# A nanobody against a MerR family regulator

The target is a MerR family transcriptional regulator from Bacillota, possibly a single domain of it.

Target sequence: MTQYTSGQFAKLANATLRTIRYYDKEGLLKPSFVASNGFRFYNDNDLIKLQQILLFKYLGFSLAEIKSMNLNDVDPLTLSNALFVQKKMVEEKIG

Starting nanobody, numbered sequentially along the chain: EVQLVESGGGVVQPGGSLRLSCVASRINLGLVIVAWYRQTPGNQRDWLATINFDGNTNYADSVKGRFTVSRDNAKNTVYLQMNSLRPEDTALYYCRDLLFDYWGQGTLVTVSS

Computed backbone of the complex, before any changes:
């Protein structure tokens, strides 16, 4: 499984290091591995979680609401169906 | 089912250009984050570029200034414009949906004289 440093992870997701560190601090997205020197690493599963968080924030969900969604246990097919409905609702509201 | 299909690969001379397409079905790419990767035999897939749901882009240092990612919401398509191609750009190119974790099958780009 590919591992990313915090900088690579932020760049890949088009997010800031500050955002990544904030999500770690708030317990929303923890690194999968922390090296003995304190460097944080994220994997591909973390990337999927980060993208879900960023989408939910785009859709207007609060940090507290996102935390309560239990994103780690959600079946991908079930989640994609639910999010597709939410995207349609947001697109109709925006559009 | 969600499908991502890459196209536009082929054989091109060094210094040439190609435009890759990633067409999606059963999702709206306008609110999804899409990334391009490439892979050479015996190596892991390397991230190249990302386009965010708000249109912001980011690039790996190895391709910055030469590659441009863009999106056409009307066609539900993400593009990778590749300019100033080099032999080391020869690879299988993939698009990936970073929200639902779908990959395309890949399109082959060969850069040789």

All structures and effects on binding described here are computed predictions, not measurements.

## Round 1: G30R and F53W

Together, G30R and F53W are predicted to compromise binding. In CDR1, G30 has no steady contact, whereas arginine lies against target F84. In CDR2, tryptophan meets the same target residues as phenylalanine: L54, L55 and Y58. These contacts do not explain the decline, and the starting design stays.

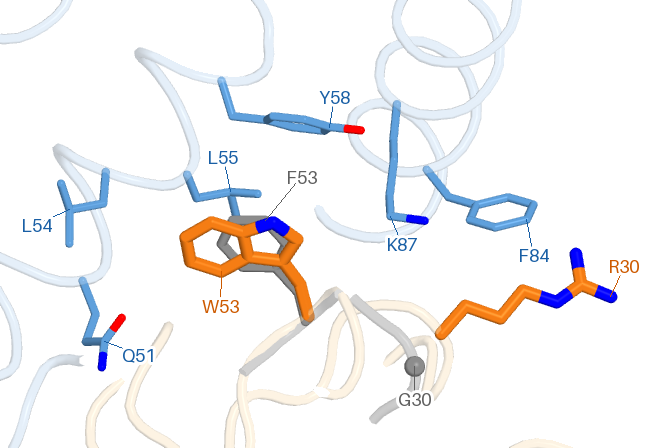
G30R and F53W near target L54, L55, Y58 and F84, with the old binder laid onto the new pose (old side chains gray, new ones orange, target residues blue). Each close-up shows one of several predicted models, with close polar atoms joined by dashes; a bond that most other predictions lack is treated as absent in the text.

## Round 2: I27M and N52F

The I27M/N52F variant is a better predicted binder than the starting design. Position 27 in CDR1 makes no steady contact with either side chain. In CDR2, N52 only grazes target A13 and N14, while phenylalanine rests against both, although binder N58 stops packing against target K11. The broad ring plausibly covers this surface better, but the pairing leaves the credit uncertain. Both mutations are carried forward.

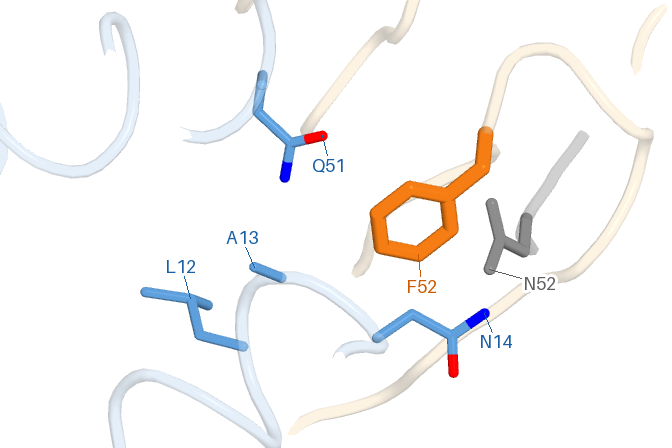
N52F beside target L12, A13, N14 and Q51.

## Round 3: F52G

The F52G variant shows poorer predicted binding. Without the ring, position 52 leaves target A13 and scarcely reaches N14, and the pose shifts. CDR2 gains hydrogen bonds to target L12 and N14, but in CDR3, L98 loses target I48 and L99 loses its backbone hydrogen bond to target Q52. The ring apparently helps seat the whole binder, and F52 stays.

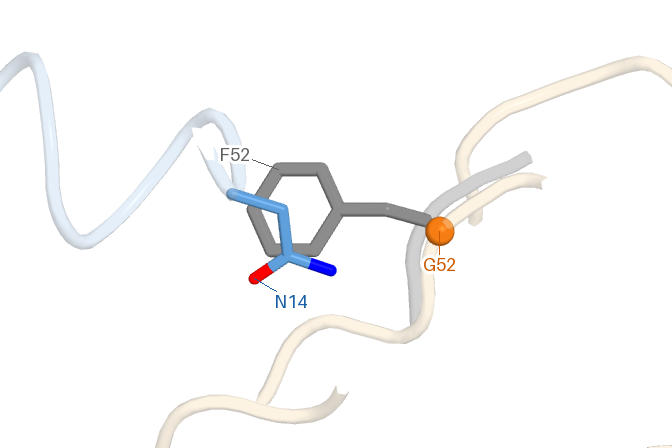
F52G near target N14, with the old binder laid onto the new pose.

## Round 4: L99F and Y102L

With L99F and Y102L, the binder's modelled hold on the target is essentially unchanged. Phenylalanine at CDR3 position 99 keeps leucine's contacts with target Q52 and L55 and also reaches F56, L79 and L83. Position 102 gives up a marginal contact with target P76. The wider hydrophobic contact brings no net benefit in this pair, and neither mutation is kept.

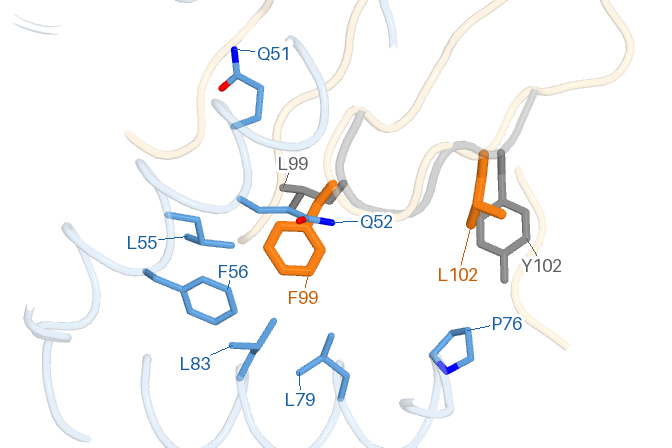
L99F and Y102L with target Q52, L55, F56, P76, L79 and L83.

## Round 5: N58Y and R96N

Predicted affinity after N58Y and R96N falls far below that of the best design so far. Before the change, N58 in CDR2 hydrogen-bonds to the backbone of target K11, and R96 in CDR3 forms a salt bridge with target D44. The variant cannot be placed reliably on the target. Either substitution could be responsible, and both are discarded.

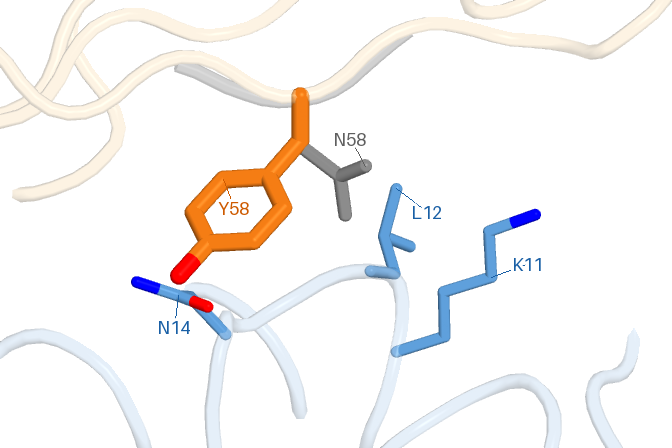
N58Y near target K11, L12 and N14, with the variant laid onto the earlier design's pose.

## Round 6: I33K and F52V

According to the prediction, I33K with F52V severely compromises binding, and no dependable binding mode emerges. I33 in CDR1 had rested against target Q51, and F52 against target A13 and N14. Lysine may bring a charge into a confined space, while valine has less reach than a ring. These possibilities cannot be separated, and neither mutation is kept.

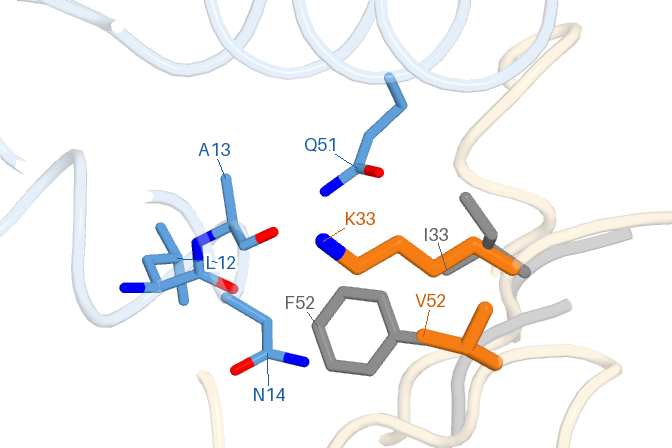
I33K and F52V near target A13, N14 and Q51, with the variant laid onto the earlier design's pose.

## Round 7: L31I

The L31I variant is predicted to bind better than the best design so far. Leucine at this CDR1 position only brushes target L55, L83 and K87, whereas isoleucine settles against them and against S80 and F84. Binder R26 also gains a salt bridge with target D75. The isomers are equally large, so the gain probably reflects shape: branching nearer the backbone seems to suit this largely hydrophobic helical surface. L31I is carried forward.

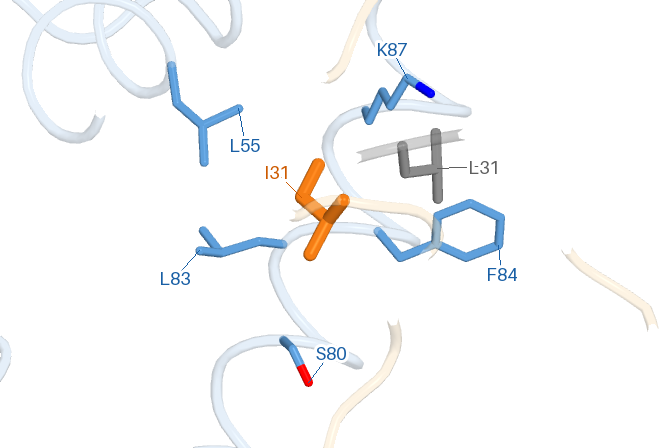
L31I among target L55, S80, L83, F84 and K87.

## Round 8: G30R and F53W

On the I31 background, G30R with F53W shows much poorer predicted binding. G30 and F53 now each make a backbone hydrogen bond to target K87, and both bonds vanish. The backbone of R30 bonds to target S80 instead, and W53 keeps target L55 and Y58 but loses L54. Binder V2, R26 and N28 also lose contacts with target P76, D75 and S80, respectively, suggesting a disturbance around CDR1. The pair is discarded.

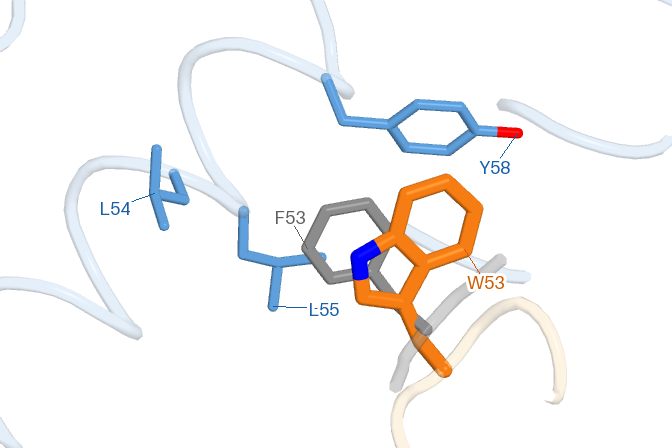
F53W beside target L54, L55 and Y58.

## Round 9: F100G

With F100G, the binder's computed hold is far weaker, and its placement becomes uncertain. The CDR3 ring had lain against target P76, L79 and S80. Glycine removes that nonpolar surface and makes the loop more flexible, so F100 probably serves as an anchor. It stays.

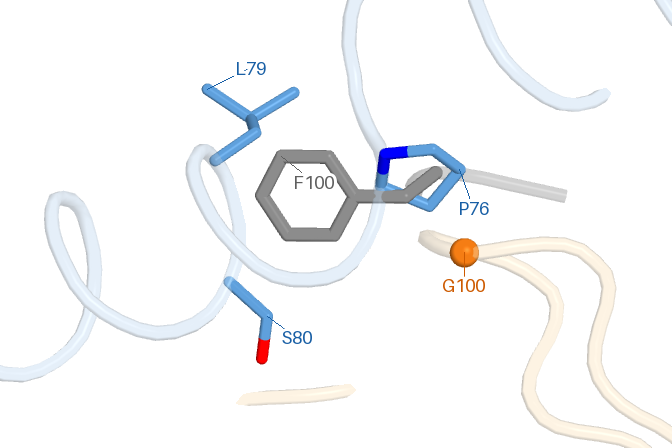
F100G near target P76, L79 and S80.

## Round 10: G30Q and I31L

Predicted affinity decreases after G30Q and I31L. Q30 touches target F84, but the backbone hydrogen bonds from binder positions 30 and 53 to target K87 disappear. Leucine keeps target L55, L83 and K87 while losing S80 and F84. This agrees with the preference for isoleucine in round 7, although G30Q may contribute. Neither is kept.

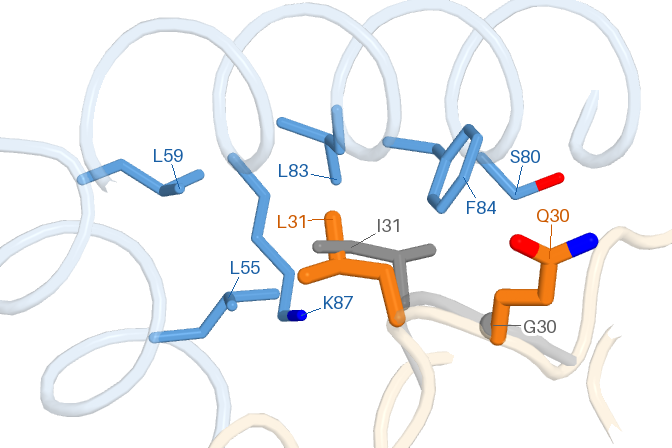
G30Q and I31L with target L55, S80, L83, F84 and K87.

## Round 11: G30A and F52W

In the model, G30A with F52W appears to compromise binding. Alanine touches target F84, binder N28 loses its contact there, and the backbone bonds to target K87 again disappear. Tryptophan leaves target A13, N14 and Q51 for L54, perhaps because it is too large for phenylalanine's place. Either change could account for the decline, and both are dropped.

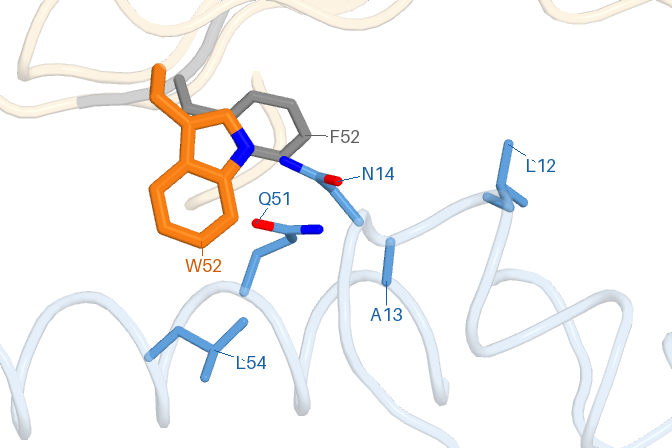
F52W with target A13, N14, Q51 and L54.

## Round 12: I33S

The I33S variant is a better predicted binder than the best design so far. Isoleucine merely rests against target Q51, whereas serine hydrogen-bonds to it. A small hydroxyl group is plausibly a better partner for the glutamine amide. The gain comes even though binder R96 loses its salt bridge with target D44 and F100 loses contact with target S80. I33S is carried forward.

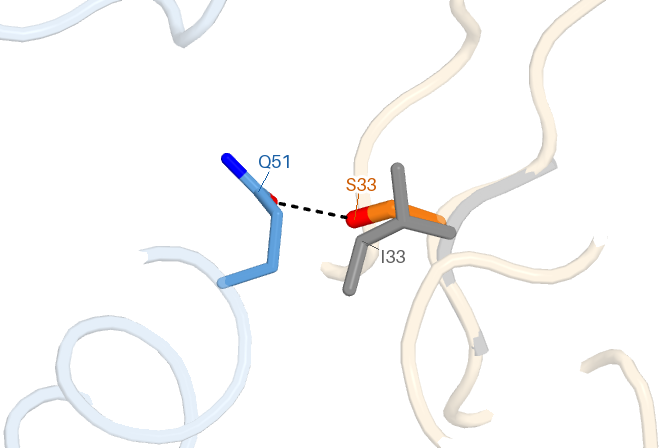
I33S beside target Q51.

## Round 13: D101G

The D101G variant shows essentially unchanged predicted binding. The CDR3 aspartate lies against target I48, which glycine hardly reaches. Elsewhere, framework Y37 gains a hydrogen bond to target D44, while binder D54 loses target Y58. A carboxylate may offer little to a nonpolar neighbour, or these changes may cancel. The mutation is not kept.

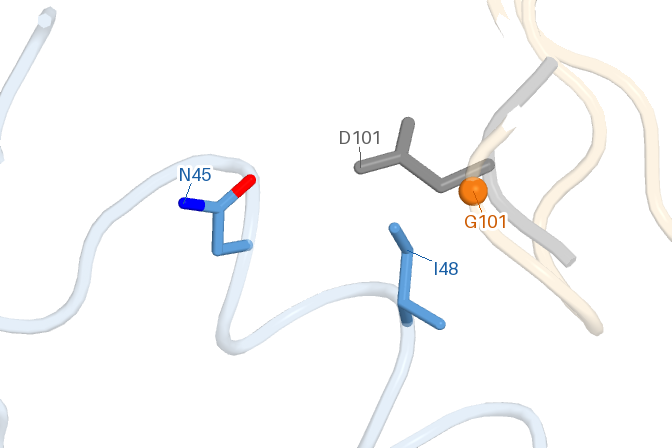
D101G near target N45 and I48.

## Round 14: R96W

With R96W, the binder's predicted hold is far weaker, and no reliable pose is found. Arginine now lies against target I48 without its earlier salt bridge, so loss of that bridge cannot be the explanation. A rigid indole may not fit where a slender, flexible chain does. R96 stays.

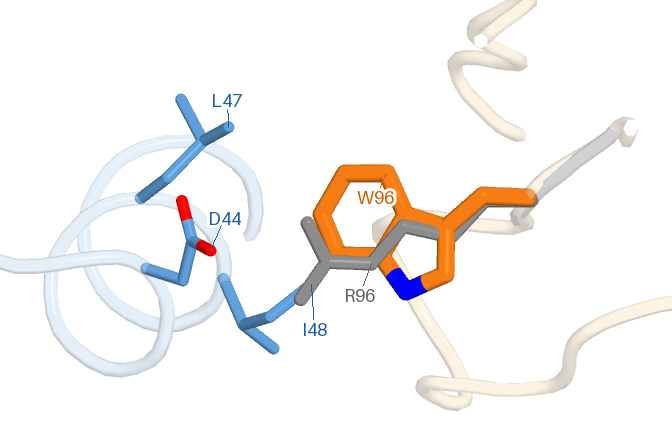
R96W near target D44, L47 and I48, with the variant laid onto the earlier design's pose.

## Round 15: N58P

Predicted affinity decreases after N58P. Proline cannot donate asparagine's hydrogen bond to the backbone of target K11 and makes no steady contact. The salt bridge from framework D61 to target K11 also goes, and binder D54 leaves target Y58. New hydrogen bonds from binder D54 and N56 to target N14 apparently do not compensate. N58 stays.

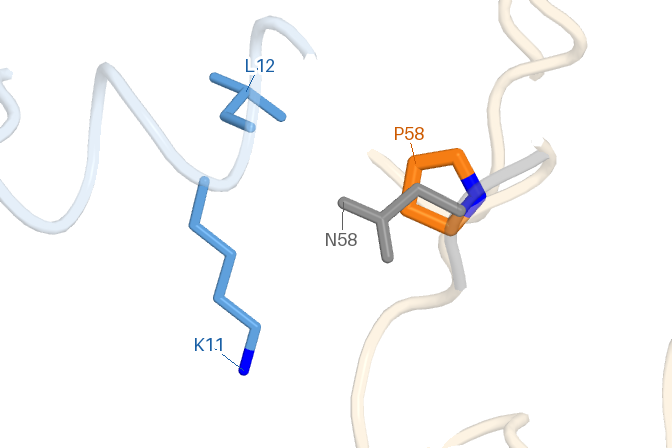
N58P near target K11 and L12.

## Round 16: G30R and D101G

Together, G30R and D101G are predicted to be neutral. Arginine rests against target F84, the backbone bonds to target K87 disappear, and position 101 largely withdraws from target I48. Since D101G alone is neutral, G30R seems to cost little here, which suggests those backbone bonds are dispensable on this background. Neither mutation is kept.

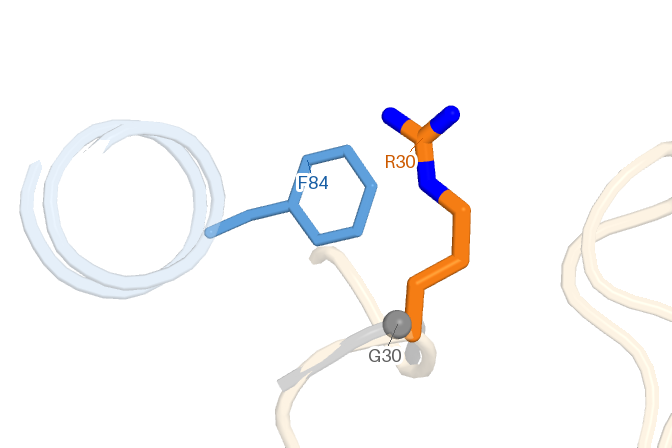
G30R beside target F84.

## Round 17: G30R and F53W

On the S33 background, the G30R/F53W variant is about as good a predicted binder as the best design so far. R30 meets target F84, and W53 lies against target L54, L55, Y58 and K87, though the backbone bonds to K87 are lost. Binder N28 loses packing against target N81 and F84, while R96 gains a hydrogen bond to the backbone of target D44. The contrast with round 8, where the background differs only at position 33, shows how much a mutation's predicted effect can depend on context. The pair is not kept.

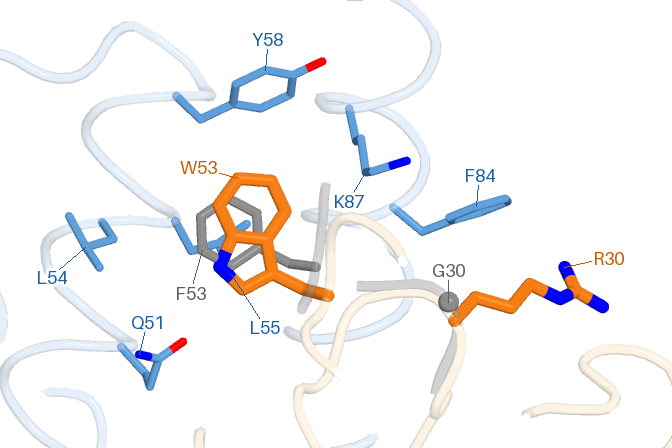
G30R and F53W with target L54, L55, Y58, F84 and K87, the old binder laid onto the new pose.

## Round 18: N28H and I31W

The N28H/I31W variant shows poorer predicted binding. Histidine preserves asparagine's hydrogen bonds to target S80 and N81 and its contact with F84. Tryptophan keeps target F84 and K87 but leaves L55, S80 and L83, reaching E91 instead. Poor fit of the large ring is the likelier cause, though it is not tested alone. Both are discarded.

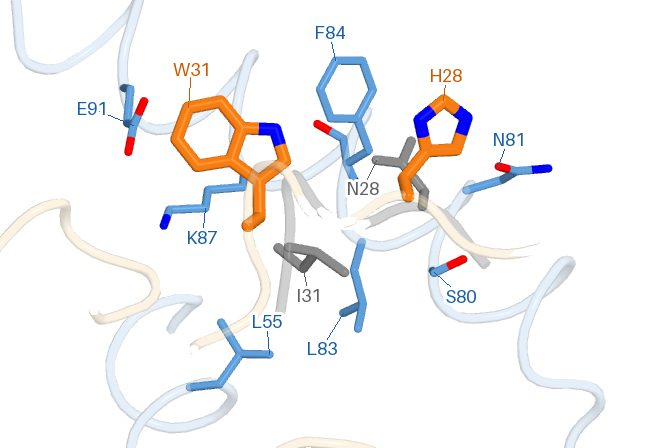
N28H and I31W with target L55, S80, N81, L83, F84, K87 and E91.

## The best design

The best design comes from round 12 and carries I27M, L31I, I33S and N52F. Its interface is confidently modelled, and it is predicted to bind far better than the starting nanobody.

Final sequence: EVQLVESGGGVVQPGGSLRLSCVASRMNLGIVSVAWYRQTPGNQRDWLATIFFDGNTNYADSVKGRFTVSRDNAKNTVYLQMNSLRPEDTALYYCRDLLFDYWGQGTLVTVSS

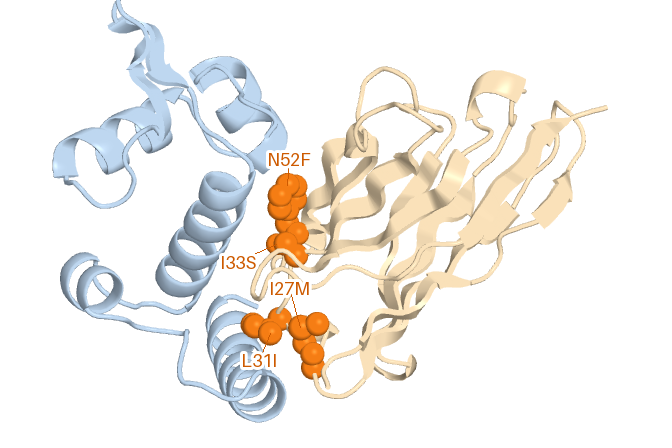
The final complex, with the target pale blue, the binder pale orange and side chains that differ from the start as orange spheres.

## What this target wants from a binder

The predictions favor hydrophobic side chains of well-matched shape: isoleucine at binder position 31 against target L55, L83 and F84, phenylalanine at 52 over target A13 and N14, and phenylalanine at 100 against target P76 and L79. Binder F53, L98 and L99 extend this packing along the target helix from L47 to Y58.

Among polar residues, they favor serine at binder position 33 for target Q51, asparagine at 58 for the backbone of target K11, and arginine at 96 beside target I48. Position 101 tolerates glycine. At position 30, no replacement tried improves on glycine, although arginine is tolerated once S33 is present.

The predictions argue against glycine at 52 or 100, proline at 58 and tryptophan at 96. Tryptophan at 31 or 52 and lysine at 33 are also suspect, though seen only in paired mutations. Throughout, fit appears to matter more than added bulk.